# Substitutions in a nanobody directed at 8-oxo-dGTP diphosphatase

The target was 8-oxo-dGTP diphosphatase from Bacillota.

Target sequence: MAAVEQAVFTTLCMVSDQAGRILVQERIGTAWDGLAFPGGHVESGESFVESVIREVWEETGYQIKTPSLCGIKQFSMENGGRYVILLFKSDRFEGHLQSSPEGRVFWLKRSRIKEYPLARDLDLMLELFESEDKSEFYYAPDGSCRLL

Starting nanobody, numbered sequentially along the chain: EVQLVESGGGLVQPGGSLRLSCAASGFDFEYFFISWVRQAPGKGLEWIGRIIGTYSALYNPSLKSLVTISRDNSKNTLYLQMNSLRAEDTATYYCAKEKPYDYRSESYIKRLAYWGQGTTVTVSS

Computed backbone of the complex, before any changes:
């Protein structure tokens, strides 16, 4: 079968500093309240790298440098299409931190992240952001989940 | 034929401890998120935490200091250890398995589709 597959592409970025901190966004009043990373939908015609740089700037005021793709989260949508989250990380950035309408952004010691409510699956996505031997967070259609 | 069976509930004095068990069958235990949830009499559901595979559990931060979730993969069994119990911890405790992923916004509780019958914990002097 050579049929074209429908997909939604999004990005998510773990921004870190040299002091063991990560940049988090506090989401309140959404269905998935809790700490999240900056990110969003890839626009039509946009490269994935350009997308993640744009989203981080829009949401945090930082212009990240040299984002690195570290993994992919994916799952099936109800209509049969595929939802794909491209997981990037960066430890180089310029600018001044500025919150956005999506929520307050702040630096948090990585070791303290589980003291807060976390947005969906962030705990497991951290395994991909921080592992050298896993590339994918996969939900199968039956609801099973693996890190691969 | 997914089955989840909670046990270990009962009457316990304030300050006491209790370990609940959740025996799972009918699915590949290692590859599904399983949550503990409780419901006090007359109250809504409260999510306690969840676990999958060999990874550390994720907890409701308001309950993190009171509970520990662990698992024994050789027995397909999930555990909830509760310490320093108070009258307000009186509830029916459930384990539940997640349904297939829904990308729309959902709470941890709304993702659960397969529930055990529950085990009742009463904390009373």
């Amino acid at each position: 079968m050579a049929a074209v597959e429908q997909a939604v592409f999004t990005t998510l970025c773990m921004v870190s500093d040299q002091a063991g901190r990560i940049l988090v966004q506090e989401r309140i009043g959404t269905a998935w309240d809790g700490l999240a990373f900056p990110g969003g939908h890839v626009e039509s015609g946009e490269s994935f790298v350009e997308s993640v740089i744009r989203e981080v700037w829009e949401e945090t005021g930082y212009q990240i440098k040299t984002p690195s793709l570290c993994g992919i989260k994916q799952f099936s949508m109800e209509n049969g299409g595929r939802y794909v989250i491209l997981l990037f990380k960066s430890d180089r950035f310029e600018g001044h931190l500025q919150s956005s309408p999506e929520g307050r952004v702040f630096w948090l010691k990585r070791s303290r992240i589980k003291e807060y409510p976390l947005a969906r699956d962030l705990d497991l996505m951290l395994e991909l952001f921080e592992s050298e031997d896993k590339s994918e967070f996969y939900y199968a259609p039956d609801g099973s989940c693996r890190l691969l | 034929e997914v089955q989840l069976v909670e046990s270990g509930g009962g009457l316990v004095q304030p300050g006491g401890s209790l370990r609940l068990s959740c025996a799972a069958s009918g699915f590949d235990f290692e590859y599904f998120f399983i949550s503990w949830v409780r419901q006090a009499p007359g109250k809504g559901l409260e999510w306690i935490g969840r676990i999958i595979g060999t990874y550390s559990a994720l907890y409701n931060p308001s309950l993190k200091s009171l509970v520990t979730i662990s698992r024994d993969n050789s027995k397909n069994t999930l555990y909830l250890q509760m310490n320093s119990l108070r009258a307000e911890d009186t509830a029916t405790y459930y384990c539940a398995k997640e349904k297939p992923y829904d990308y729309r916004s959902e709470s941890y509780i709304k993702r659960l589709a397969y529930w055990g019958q529950g085990t009742t914990v009463t904390v009373s002097s």

All structures and outcomes were computed rather than measured, each effect coming from a comparison of predicted interfaces.

Round 1. When the binder underwent Y31H, Y55A and L58R, its complex with the target was predicted to form far less readily than that of the starting parent sequence. Tyr31 in CDR1 had rested against target Ser144 and Arg146. In CDR2, Tyr55 had covered target Leu124, Glu127 and Leu147, and Leu58 had met target Leu118 and Asp123. The variant could not be placed reliably. Lost hydrophobic packing was a plausible cause, but no single substitution could be blamed.

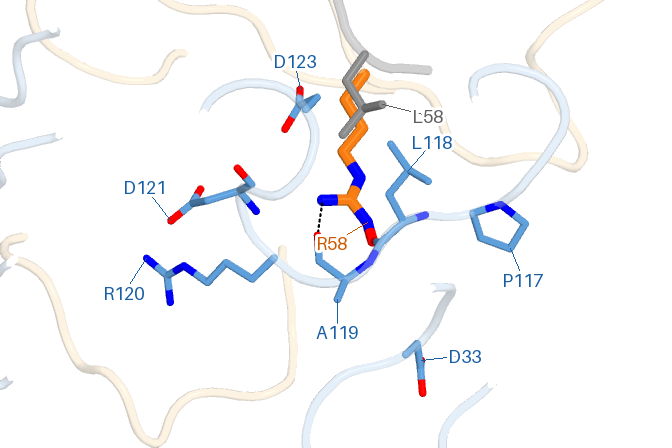
L58R near target Leu118, Arg120 and Asp123, with the old side chain gray, the new one orange and target residues blue. Dashes in these pictures mark polar contacts in a single prediction; the description keeps to bonds found in a majority of the models.

Round 2. The modelled interaction of the D102E variant kept roughly the strength of the parent sequence, which was retained. Both CDR3 residues hydrogen-bonded to target Arg120 through their backbone, which probably made side-chain length unimportant. Glu102 lay near the like charge of target Glu78 without evident cost.

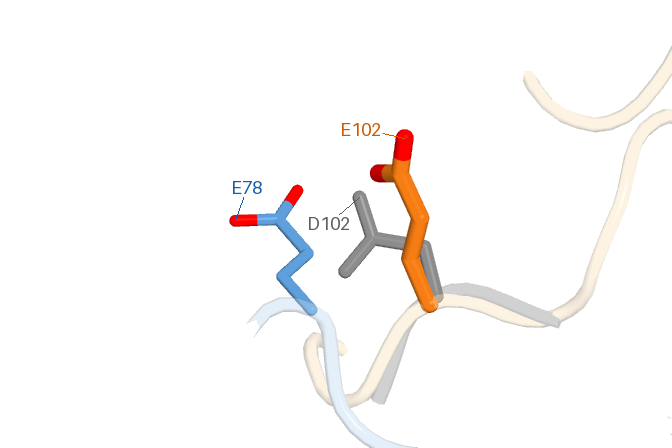
D102E beside target Glu78.

Round 3. With F32H in place, predicted binding was about the same as for the parent sequence, and Phe32 was kept. Histidine lay against target Asp142, Gly143 and Ser144 just as phenylalanine had, suggesting that this polar stretch accepted either flat ring.

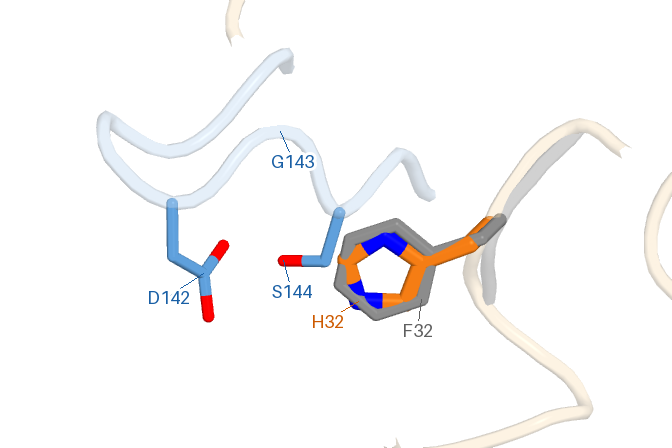
F32H with target Asp142, Gly143 and Ser144.

Round 4. The modelled complex suggested that Y31F left binding essentially unchanged, so the parent sequence stood. Phe31 preserved both the packing against target Ser144 and Arg146 and the main-chain hydrogen bond with target Cys145. The tyrosine hydroxyl therefore appeared dispensable.

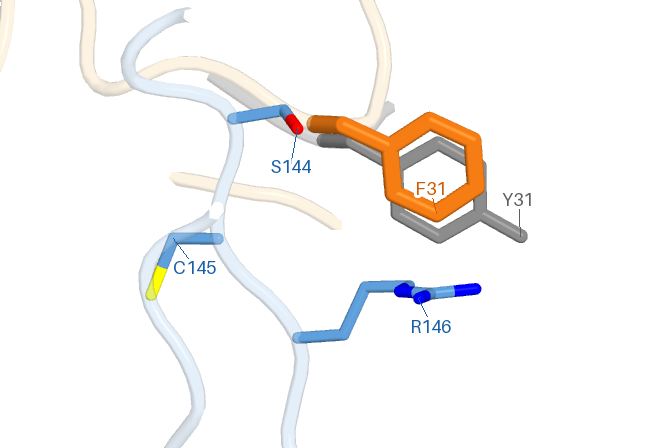
Y31F alongside target Ser144, Cys145 and Arg146.

Round 5. Binding after I52R was predicted to be greatly reduced, and the substitution was dropped. Ile52 in CDR2 had touched target Cys145, whereas the variant had no dependable placement. A long, charged side chain was presumably hard to accommodate at this nonpolar contact.

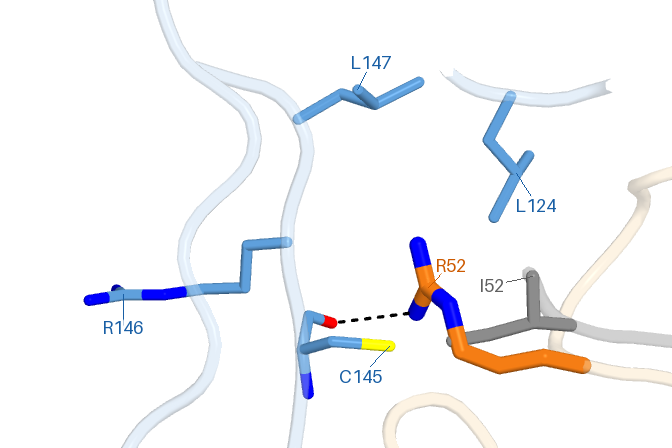
I52R near target Leu124, Cys145 and Leu147.

Round 6. Once the binder carried Y31D, F32Y and Y103P, the complex was expected to form far less readily, and the parent sequence was kept. Asp31 held the main-chain bond to target Cys145 but gave up Ser144 and Arg146, while Tyr32 no longer reached target Asp142. Tyr103 had contacted target Phe75, Met77 and Tyr83; proline retained only Phe75, adding a backbone hydrogen bond to target Arg120. The combined loss of aromatic packing may have outweighed that bond.

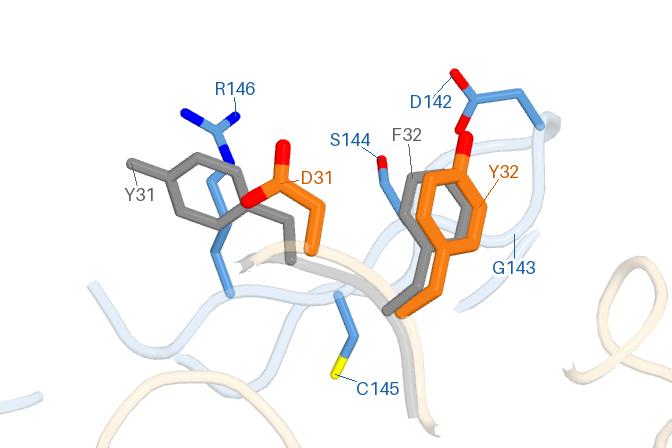
F32Y and Y31D along the target segment from Asp142 to Arg146.

Round 7. The computed interaction of the F33G variant lost strength against the parent sequence, and glycine was not adopted. Phe33 in CDR1 had sat against target Leu124, Tyr139 and Cys145, whereas Gly33 made no lasting contact. Removing the side chain probably left this hydrophobic patch uncovered, and a new hydrogen bond from binder Tyr55 to the backbone of target Leu147 did not compensate.

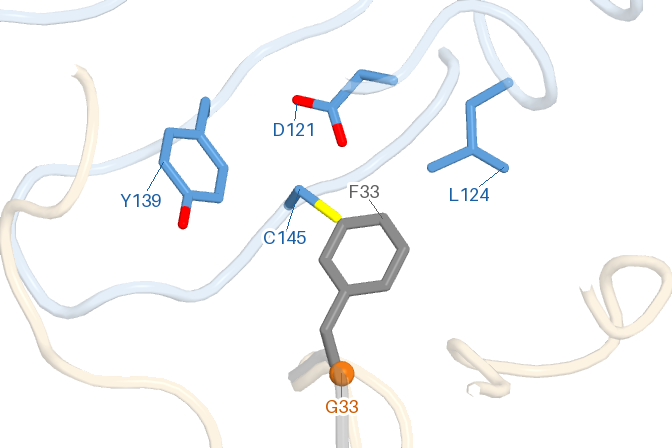
F33G among target Leu124, Tyr139 and Cys145.

Round 8. With F33L in place, predicted binding was stronger, and the variant became the parent sequence. Leu33 kept the contacts with target Tyr139 and Cys145, though not Leu124. Elsewhere, binder Glu98 gained a salt bridge to target Arg120, and binder Tyr108 left target Trp32. Leucine may have supplied the nonpolar bulk that glycine lacked while letting its neighbours settle differently than the larger ring did.

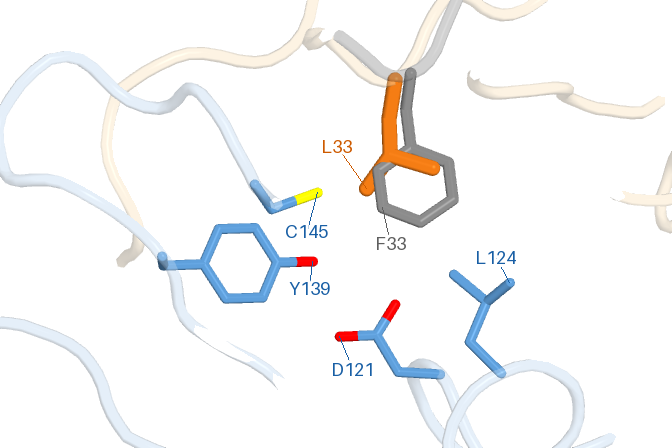
F33L among target Leu124, Tyr139 and Cys145.

Round 9. Modelling suggested that Y31A, F32E and Y108R together loosened binding severely, and none was retained. No trustworthy complex emerged. In the parent sequence, Tyr31 and Phe32 had lined the target segment from Asp142 to Arg146, and Tyr108 had hydrogen-bonded to the backbone of target Leu118. Losing three rings, perhaps with repulsion between binder Glu32 and target Asp142, could have been responsible.

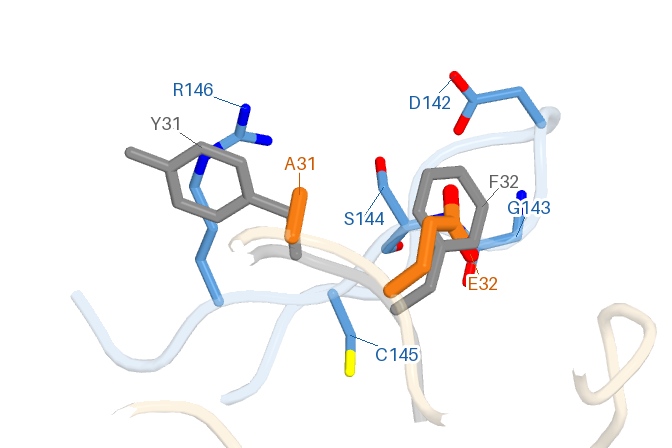
F32E and Y31A beside target Asp142 to Arg146, with the variant laid onto the earlier design's pose.

Round 10. Binding after S56V was computed to be sharply reduced, so Ser56 stayed. This CDR2 serine had only grazed target Lys114 and Asp123, and valine grazed Asp123 alone. Binder Glu106 also lost contact with target Trp32, but these small changes did not explain so large an effect.

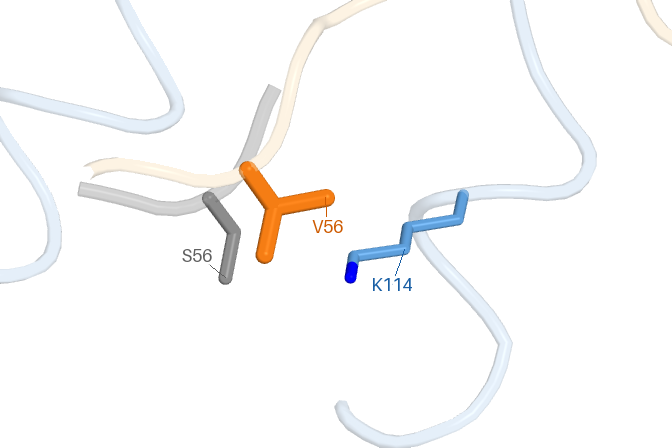
S56V near target Lys114.

Round 11. When the binder underwent Y108N, the complex was predicted to form more readily, giving a new parent sequence. Tyr108 had hydrogen-bonded to the backbone of target Leu118, whereas Asn108 had no persistent partner. Binder Arg50 also lost its salt bridge to target Asp121, and binder Glu106 its contact with target Trp32. These losses left the improvement unexplained.

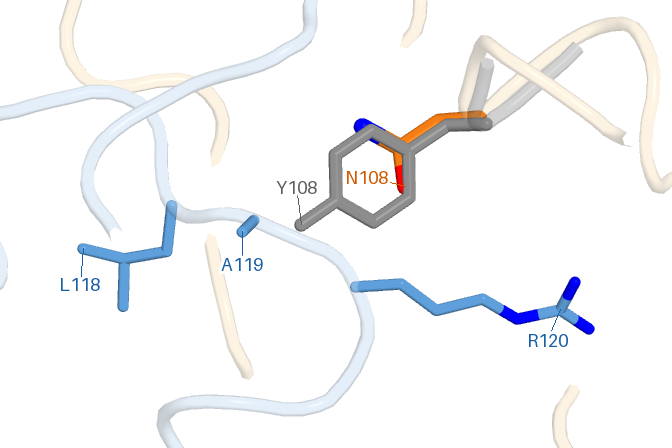
Y108N beside target Leu118, Ala119 and Arg120.

Round 12. The modelled interaction of the P100D variant lost much of its strength against the parent sequence, and Pro100 was kept. Proline had rested on target Asp142; aspartate only brushed Pro141 and Asp142, and binder Tyr101 stopped packing against target Lys73. An acid was probably unwelcome beside an acidic target residue, and proline's rigidity may also have held CDR3 in position.

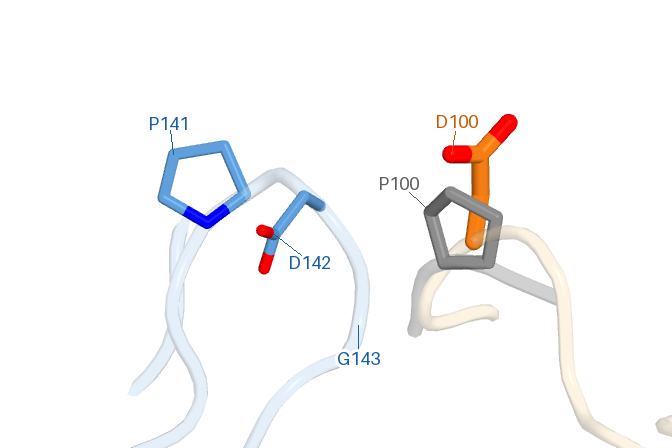
P100D near target Pro141, Asp142 and Gly143.

Round 13. With I52L, N108Y and R111Q in place, predicted binding was stronger than for the parent sequence, and all three were carried forward. Leu52 met target Leu124 and Cys145 as isoleucine had. The restored Tyr108 lay against target Trp32 and hydrogen-bonded to the backbone of target Asp121, a residue that also regained its salt bridge with binder Arg50. Arg111 had held a positive charge beside target Arg120, whereas Gln111 hydrogen-bonded to it. Relief of repulsion plausibly helped, although this round alone could not apportion the gain.

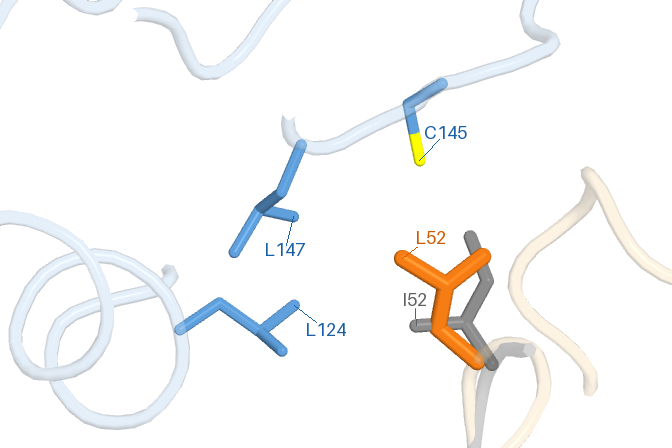
I52L with target Leu124, Cys145 and Leu147.

Round 14. The modelled complex suggested that L33F, R104Y and S105R greatly loosened binding, so the parent sequence stood. Phe33 added contacts with target Leu124 and Phe137, but Tyr104 found no stable partner where Arg104 had formed a salt bridge with target Glu78. Binder position 105 remained peripheral, and binder Tyr108 lost its bond to target Asp121. The missing polar interactions may have mattered more than the added packing.

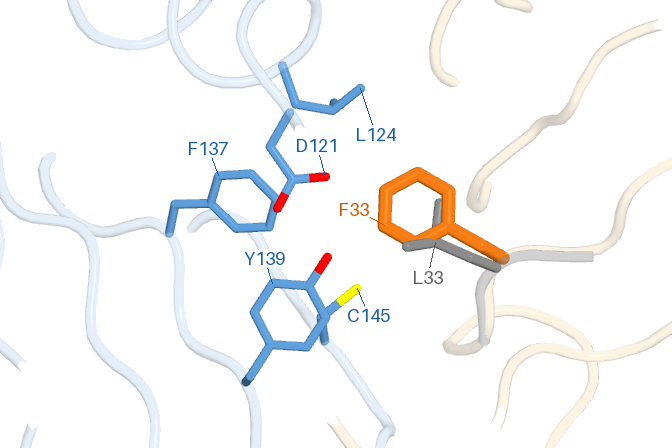
L33F among target Leu124, Phe137, Tyr139 and Cys145.

Round 15. Predicted binding after L33F, L58Y and S107D was, tentatively, unchanged, and none was adopted. Phe33 again reached target Leu124 and Phe137. Tyr58 kept leucine's contact with target Asp123 and added hydrogen bonds to the backbone of target Tyr116 and Leu118, while Asp107, like serine, only skimmed target Trp32. Binder Arg50 lost its salt bridge to target Asp123, so gains and losses may have cancelled.

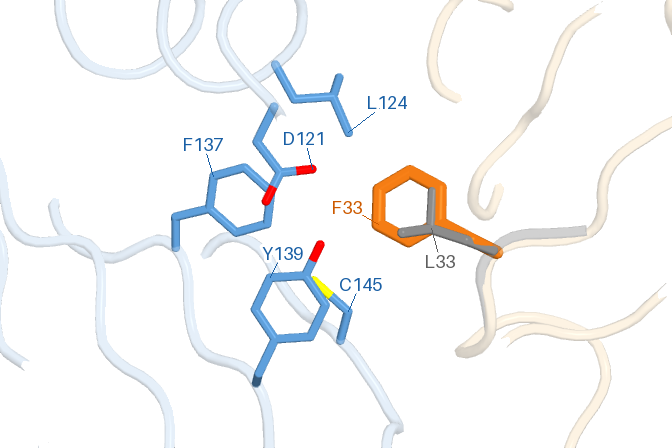
L33F with target Asp121, Leu124, Phe137, Tyr139 and Cys145.

Round 16. When the binder underwent Q111R, the complex was expected to form less readily, and Gln111 was kept. The hydrogen bond to target Arg120 gave way to two adjacent positive charges, and binder Tyr108 lost its hold on target Trp32 and Asp121. A recovered salt bridge between binder Glu98 and target Arg120 did not make up the difference. This single reversal supported a contribution from glutamine in round 13.

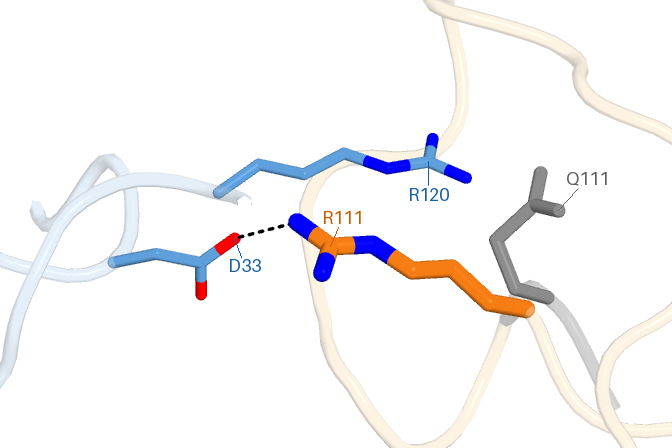
Q111R near target Asp33 and Arg120.

Round 17. The computed interaction of the Y103W variant kept about the strength of the parent sequence, which was retained. Either ring lay against target Phe75, so the larger indole apparently offered nothing extra.

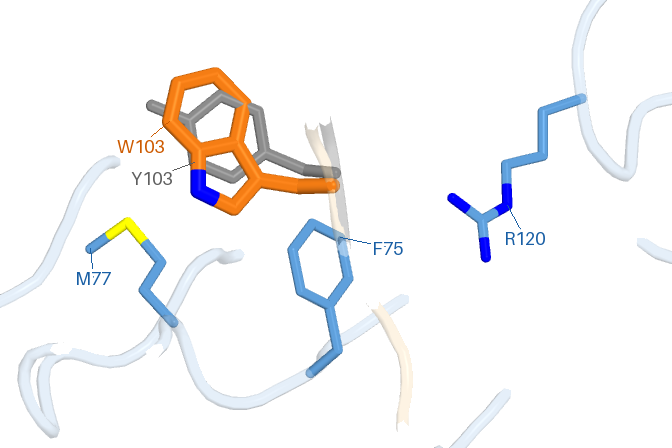
Y103W with target Phe75, Met77 and Arg120.

Round 18. With Y55R, A57D and Y101Q in place, predicted binding was far weaker than for the parent sequence, and the variant was set aside. Arg55 still touched target Leu124 and Leu147 and formed a salt bridge with Glu127, but approached the like charge of target Lys134. Binder position 57 stayed marginal. Tyr101 had nestled among target Lys73, Phe75, Arg120 and Tyr139, whereas glutamine made only a backbone hydrogen bond to Lys73. The binder shifted, separating its Pro100 from target Asp142 and its Asp102 from target Arg120. Loss of an aromatic anchor was a plausible cause, though it was not isolated.

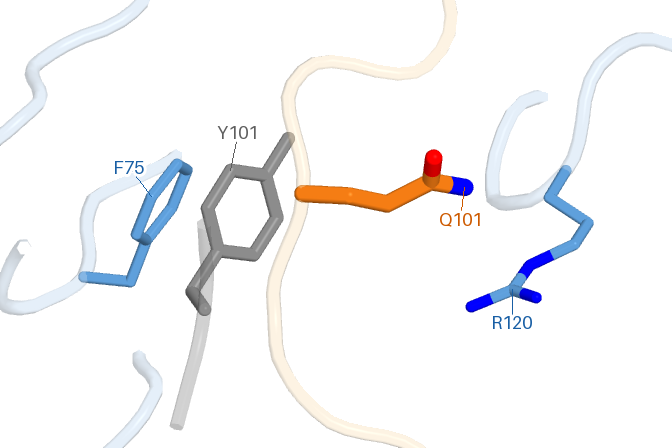
Y101Q near target Phe75 and Arg120, with the old binder laid onto the new pose.

The best design was that of round 13. It differed from the start by F33L, I52L and R111Q and was predicted to bind far better, through a confidently modelled interface.

Final sequence: EVQLVESGGGLVQPGGSLRLSCAASGFDFEYFLISWVRQAPGKGLEWIGRILGTYSALYNPSLKSLVTISRDNSKNTLYLQMNSLRAEDTATYYCAKEKPYDYRSESYIKQLAYWGQGTTVTVSS

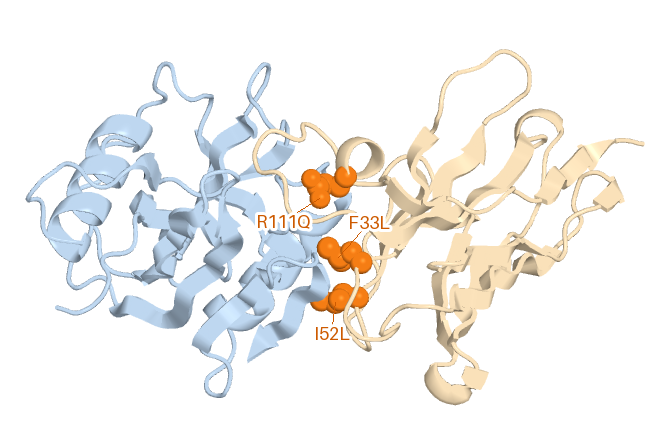
The whole final complex, with the target pale blue, the binder pale orange and the side chains that differ from the start as orange spheres.

The predictions favored medium-sized aliphatic side chains at binder positions 33 and 52, facing the target patch of Leu124, Tyr139 and Cys145. Aromatic residues at binder positions 31, 32, 55, 101 and 103 carried much of the remaining packing. Ring exchanges were tolerated at 31, 32 and 103, while the evidence for 55 and 101 came only from combined substitutions. Target Arg120 was better matched by neutral glutamine than by arginine at binder position 111. In the best design, binder Arg50 paired with target Asp121 and Asp123, and binder Arg104 with target Glu78.

On the binder, the predictions disfavored glycine at 33, arginine at 52, valine in place of Ser56, aspartate in place of Pro100, and the removal of several interface rings at once. Additional contacts did not by themselves ensure stronger predicted binding.